The target is an NADPH-dependent FMN reductase from Eubacteriales: MPELKKMILMADVLLIGTPIYAGNITAQMKLLLDRMSYWMHLMCLCGKPTALLTSSCGNGANFVKTYLSSAVKFMGGREVSFQNYLVFTENDVQEVENVQRTEEMVADIIGALNDPTHIGERERKDLDYIFHSMQKNMKLYEEEPNFEYRFWKHNGFFEFESYMDVIMNSERIISDFGGTL

The starting design is a 72-residue minibinder: HEPSLEIDVVIQQGDRELPLTAAETLRLAGLEPIEPTTEQSQAEVLTELRRFLVAGFPRGFKYFIIMIRRRS

Predicted starting complex, target first:
Amino acid sequence: MPELKKMILMADVLLIGTPIYAGNITAQMKLLLDRMSYWMHLMCLCGKPTALLTSSCGNGANFVKTYLSSAVKFMGGREVSFQNYLVFTENDVQEVENVQRTEEMVADIIGALNDPTHIGERERKDLDYIFHSMQKNMKLYEEEPNFEYRFWKHNGFFEFESYMDVIMNSERIISDFGGTL
Amino acid sequence: HEPSLEIDVVIQQGDRELPLTAAETLRLAGLEPIEPTTEQSQAEVLTELRRFLVAGFPRGFKYFIIMIRRRS
Repeated sequence: MPELKKMILMADVLLIGTPIYAGNITAQMKLLLDRMSYWMHLMCLCGKPTALLTSSCGNGANFVKTYLSSAVKFMGGREVSFQNYLVFTENDVQEVENVQRTEEMVADIIGALNDPTHIGERERKDLDYIFHSMQKNMKLYEEEPNFEYRFWKHNGFFEFESYMDVIMNSERIISDFGGTL
Repeated sequence: HEPSLEIDVVIQQGDRELPLTAAETLRLAGLEPIEPTTEQSQAEVLTELRRFLVAGFPRGFKYFIIMIRRRS
């Protein structure tokens, strides 16, 4: 688990994939997200381009996308792509449409690699709101610092006025705090 | 100028909660990995990514995480 967290934090583009079972993410995906839930307090994915992938027979993709998009955003990540692969039969992954979905996702990943700080206005406003809300929450631990407060203080998050300030100034976050996340 | 890239894959398969290397993950999916230990061109990494995505979510995957890093 610590190795996976370190690898995620070092990535320049992150892809998260889950099949849709019973209209939702898998129990194992939920367990991973629960074990990483304190990252929503850390916002340690700040600025990280993230692509989301699901697979289903067609139903449930919008609900699961909304859920995963929210989880990524609360961790500070940027959603740069989403694709639901259609799996009506065993061979649907290889159908022309799933190849098309692959090419669209690859194009989004190339875009994110070439312009790593680009963020849409609506997403920026959402992330600003989350950042300021979490900043207020973290300040409550000033008198009795917990791990999340120390992470925020170490990375200078209390000194930034916006999510964009963090993205533009926080290139050292992961390298200086490795091993304990 | 294409940057050099590195790709790593972690997969949860069945009830196992173990991270796998990109090479191990591709072999479990029935794919041959490109050597993961050295600098790869963007084109090589994206070809490997396409192969994984098109071959898809092998049966039994509960989630996967793909991590791409720039090395240039």

The site centers on the target's strand from D12 to G17, which pairs with the binder's third strand through backbone hydrogen bonds. The binder's second helix lies against target L53, Y85 and the helix bearing T102 and V106, while its first strand reaches target L4 and M7. Every structure and binding outcome here is computed, not measured.

E17L changes a residue on the binder's second strand that has no stable contact with the target. With this mutation, the starting design is predicted to be matched as a binder, and it remains the incumbent. The leucine only grazes target L4, probably burying too little surface to matter.

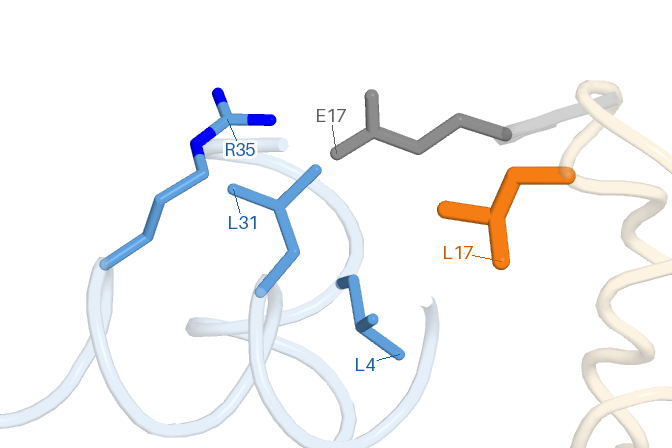
E17L near target L4, L31 and R35, with the old side chain gray, the new one orange and target residues blue. Throughout, dashed lines are the polar contacts of just the one model drawn; only those that persist from model to model count as bonds in the text.

A55F puts a ring on the binder's second helix, where alanine makes no consistent contact. The variant is expected to bind about equally and is set aside. The phenylalanine meets target E95, a charged and presumably unrewarding partner for it.

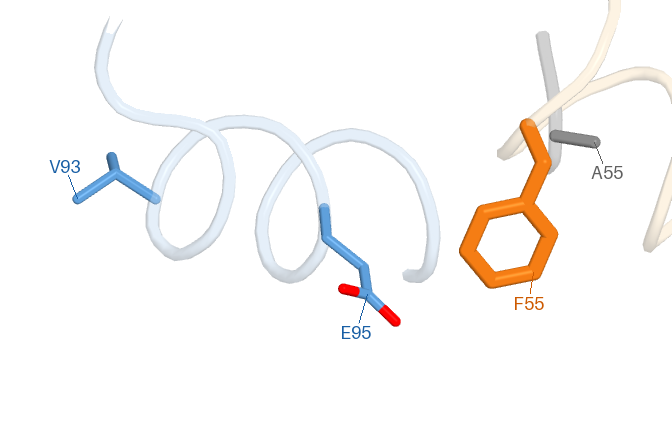
A55F with target V93 and E95.

I68L alters a third-strand residue that holds target D12 and V13 through backbone hydrogen bonds. The prediction places it above the incumbent, and L68 is carried forward. Leucine keeps those bonds and adds side-chain contact with target V13 and L15. Moving the branch one carbon outward seems to let the same nonpolar bulk fit this patch better.

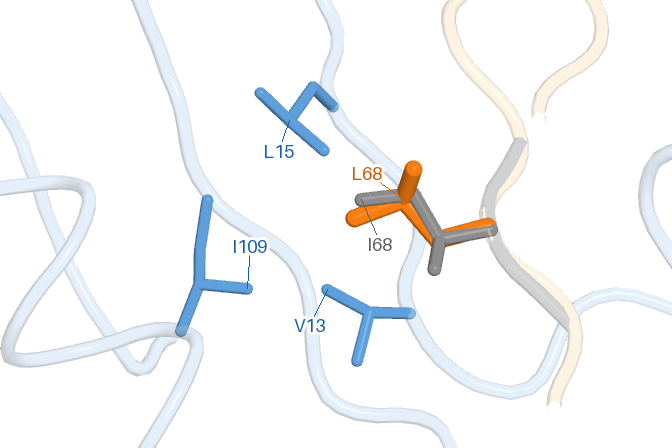
I68L with target V13, L15 and I109.

F64K, on the same strand, replaces a ring that rests against target G17 and L53, at a position whose backbone bonds to G17. The variant is expected to match the incumbent and is not kept. Lysine preserves the backbone bond but loses the ring's contacts, which suggests they contribute little.

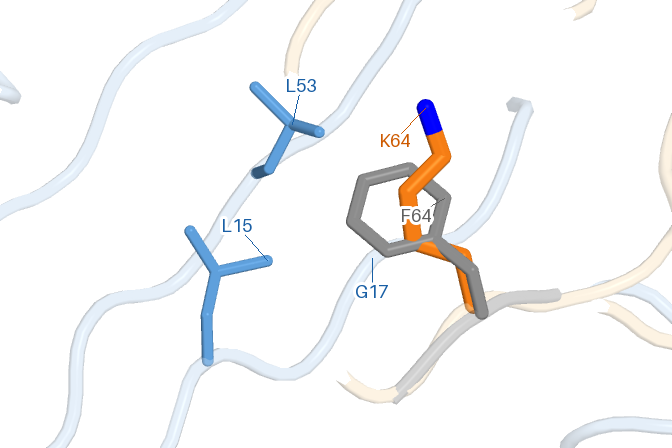
F64K with target L15, G17 and L53.

F64G removes that side chain altogether, taking the ring away from target G17 and L53. Modelled binding is again about equal, so F64 stays. The bond to target G17 survives even with glycine, and the main chain appears to be what counts here.

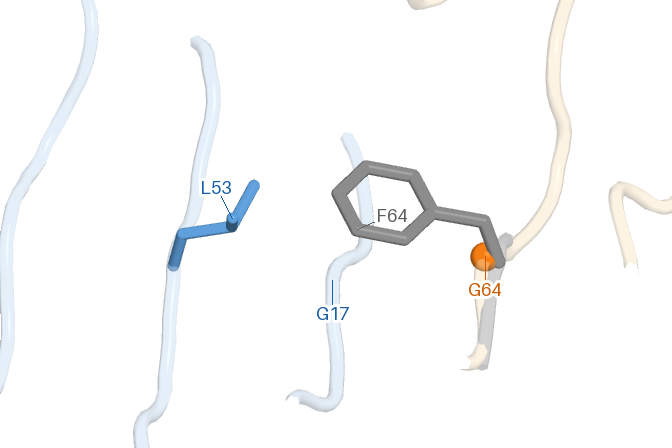
F64G with target G17 and L53.

L53E puts an acid on the binder's second helix in place of a leucine that touches target L53, Y85 and T102. The computed result falls far below the incumbent. Glutamate only skims target Y85, V99 and T102, and binder R50 and V54 lose contacts too. Most likely a charge is costly in this largely nonpolar seam and loosens the helix around it.

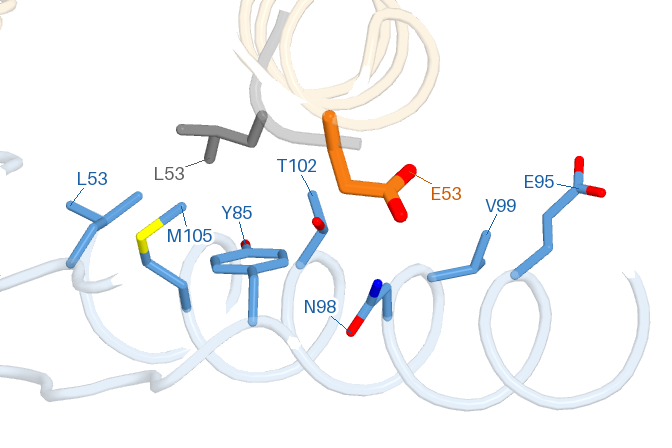
L53E with target L53, Y85, T102 and their neighbors.

R70L sits at the end of the binder's third strand. The arginine touches target D12 and L113, forming a salt bridge with the former and a hydrogen bond to the backbone of the latter. The variant is expected to perform about as well as the incumbent, which stays. Leucine retains the main-chain bond to target D12 and contact with L113, so the arginine's polar interactions look dispensable.

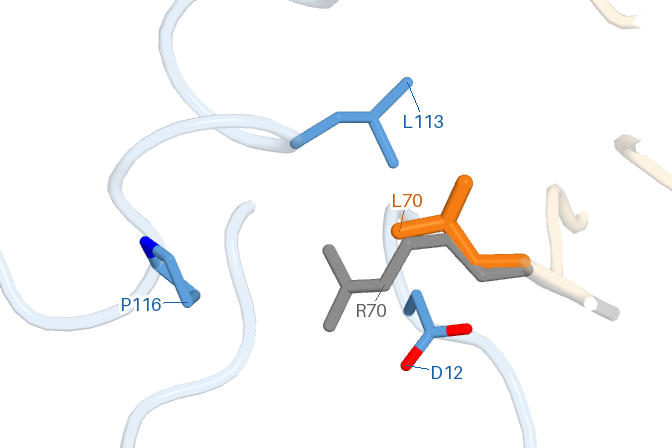
R70L with target D12, L113 and P116.

R70S shortens the same arginine that spans target D12 and L113. It is predicted to bind about equally and is not adopted. Only the main-chain bond to target D12 remains, implying that the contact with L113 is optional too.

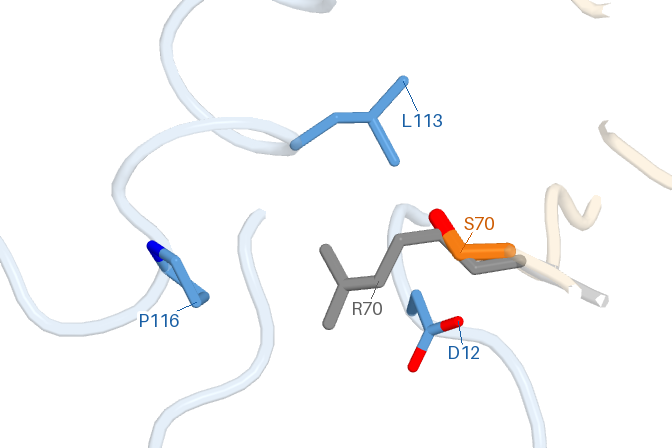
R70S with target D12, L113 and P116.

Y63F deletes the hydroxyl from a third-strand tyrosine lying against target Q28, M29 and L32. The prediction puts it level with the incumbent, so tyrosine stays. Phenylalanine touches the same residues, suggesting that the ring supplies the contact.

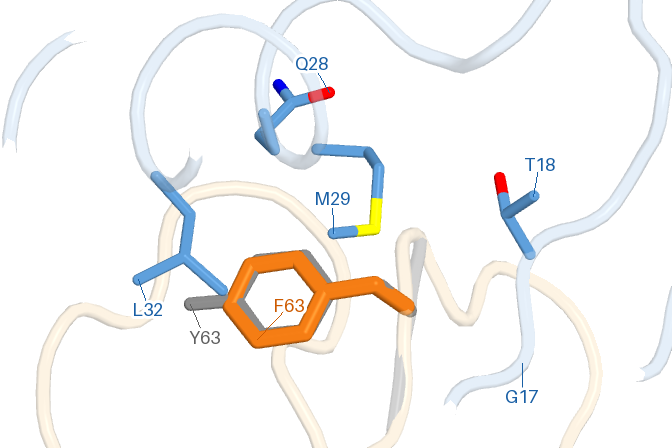
Y63F with target Q28, M29, L32 and their neighbors.

K62R changes the neighboring lysine, which touches target T26 and Q28 and bonds to T26 through its backbone. The incumbent is predicted to be matched, and is retained. Arginine adds contact with target Y21 and a backbone bond to T18, though these bring no evident benefit.

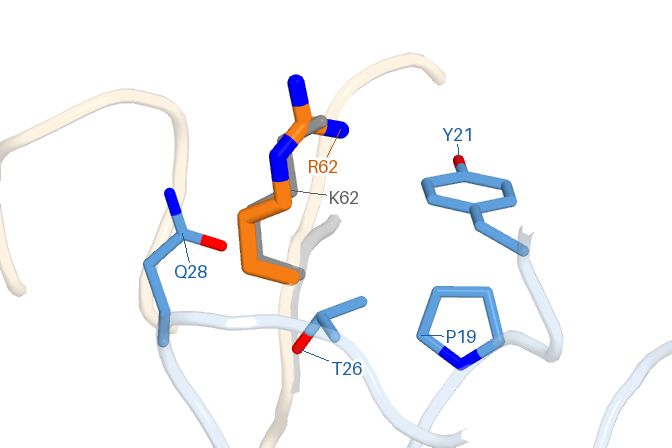
K62R with target P19, Y21, T26 and Q28.

R69Q neutralizes a third-strand arginine that leans on target M10. Predicted binding is about the same, and the mutation is dropped. Glutamine keeps the contact, which apparently does not need a charge.

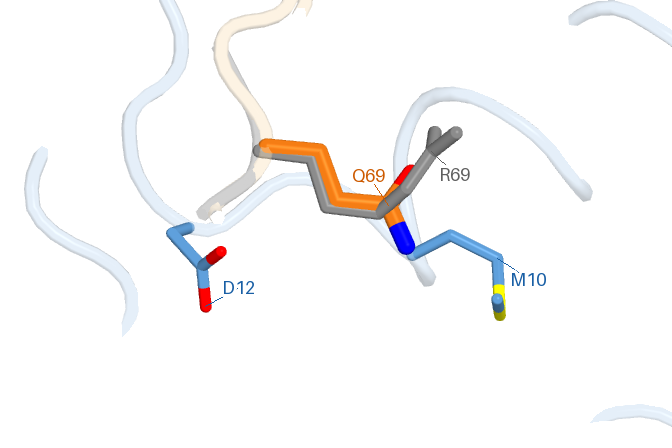
R69Q with target M10 and D12.

R70Q offers a neutral amide in place of the arginine bridging target D12 and L113. It is computed to be level with the incumbent, and R70 remains. Glutamine keeps the main-chain bond to target D12 and touches L113. That bond is common to every residue tried here, which may explain the tolerance.

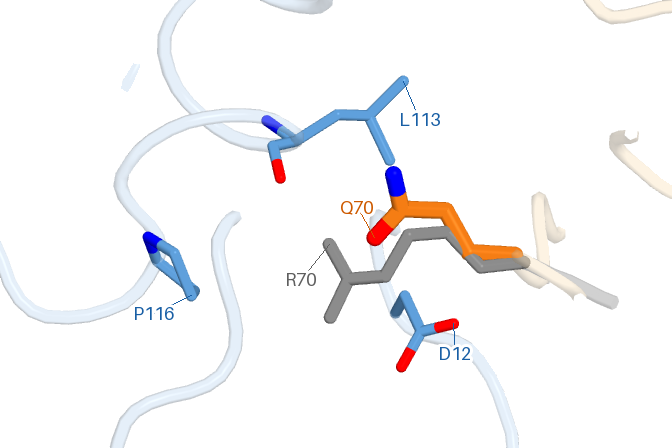
R70Q with target D12, L113 and P116.

L68H swaps an imidazole for the leucine that touches target V13 and L15 and pairs with the backbone of D12 and V13. The incumbent is predicted to be the better binder by a wide margin. Histidine merely brushes target M10, A11 and D12, and the backbone bonds are gone. Binder I65, M67 and R70 also lose contacts. A polar ring seems to fit so poorly where isoleucine and leucine sit that it disrupts the strand pairing.

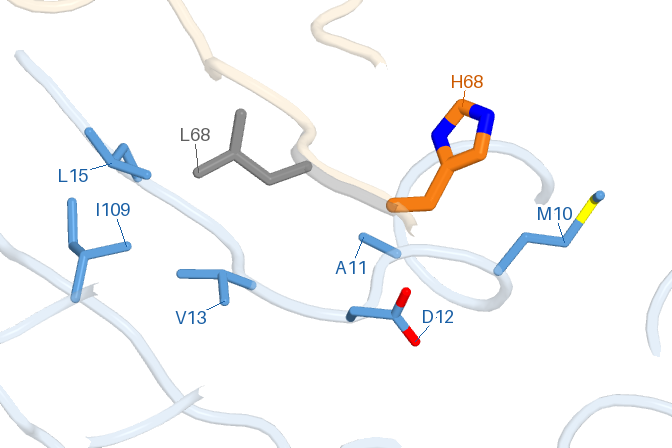
L68H with target M10, A11, D12, V13, L15 and I109.

P19F replaces a proline on the binder's second strand that has no lasting contact with the target. The variant is predicted to bind better and becomes the incumbent, carrying L68 with it. The ring lies against E3, L4 and M7 on the target's N-terminal helix, plausibly covering nonpolar surface that proline cannot reach.

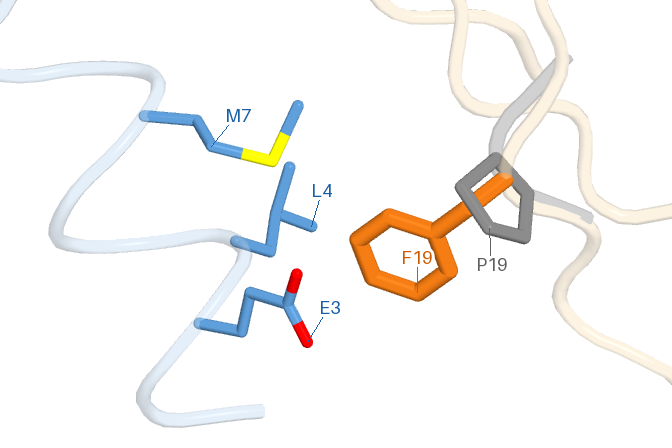
P19F with target E3, L4 and M7.

F19L trades that ring, with its contacts to target E3, L4 and M7, for an aliphatic side chain. The prediction ranks it below the incumbent, so F19 stays. Leucine reaches only target M7. Hydrophobicity alone appears insufficient, and the breadth of the ring is the likely advantage.

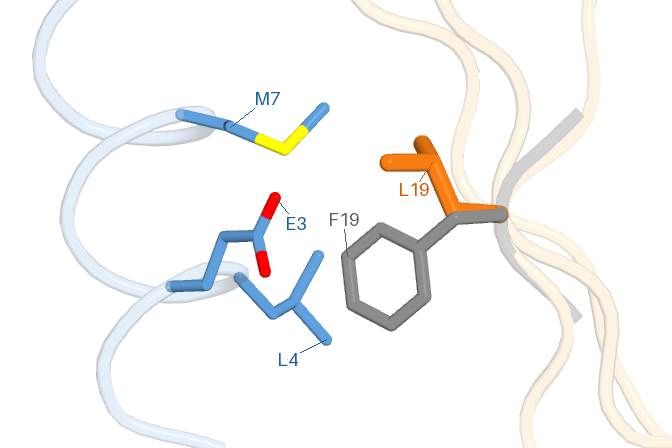
F19L with target E3, L4 and M7.

R50I, on the binder's second helix, replaces an arginine that touches target T102 and V106 and forms a salt bridge with E103. The variant is predicted to outperform the incumbent and takes its place. Isoleucine contacts target L15, T102 and M105, while binder E39 gains contact with target I110 and a hydrogen bond to N114. A compact nonpolar side chain may let the helix settle into a better position, outweighing the lost salt bridge.

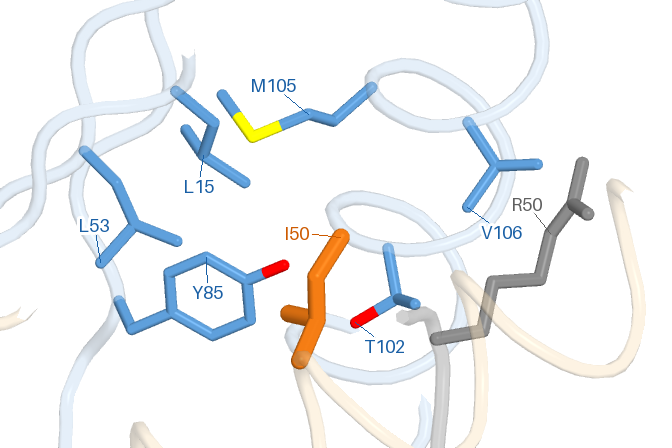
R50I, with the old binder laid onto the new pose, among target L15, L53, Y85, T102, M105 and V106.

The best design overall is P19F+R50I+I68L, which has a confidently modelled interface and is predicted to bind far better than the start: HEPSLEIDVVIQQGDRELFLTAAETLRLAGLEPIEPTTEQSQAEVLTELIRFLVAGFPRGFKYFIIMLRRRS

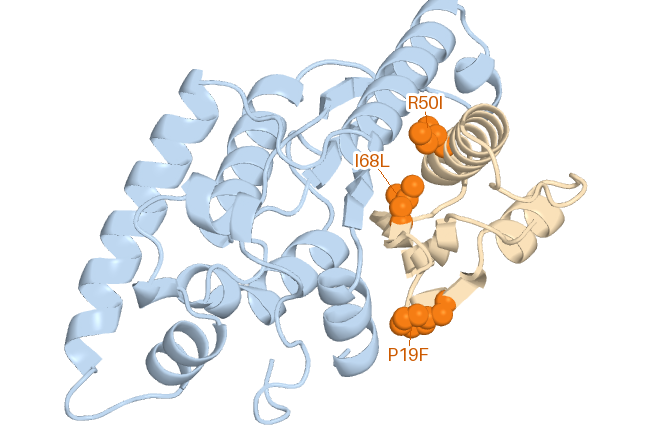
The final complex, with the target pale blue, the binder pale orange and the side chains that differ from the start as orange spheres.

For this target, the predictions favor a paired strand flanked by well-fitted nonpolar side chains. Binder positions 64, 66, 68 and 70 supply backbone bonds to the target's D12 to G17 strand. Position 68 does best with leucine, which ends up against target V13 and I109. Position 19 favors a broad aromatic ring over target L4 and M7, and position 50 favors isoleucine against target L15, T102 and M105.

The predictions are indifferent to the substitutions tried at binder positions 17, 55, 62, 63, 64, 69 and 70, and neither of the salt bridges tested proves necessary. They argue against shrinking F19 to leucine, and strongly against histidine at 68 or glutamate at binder position 53, although the latter was tried before R50I and that leucine has no stable target contact in the final model. The broader inference is to keep polar groups out of the nonpolar seam and leave the strand pairing intact.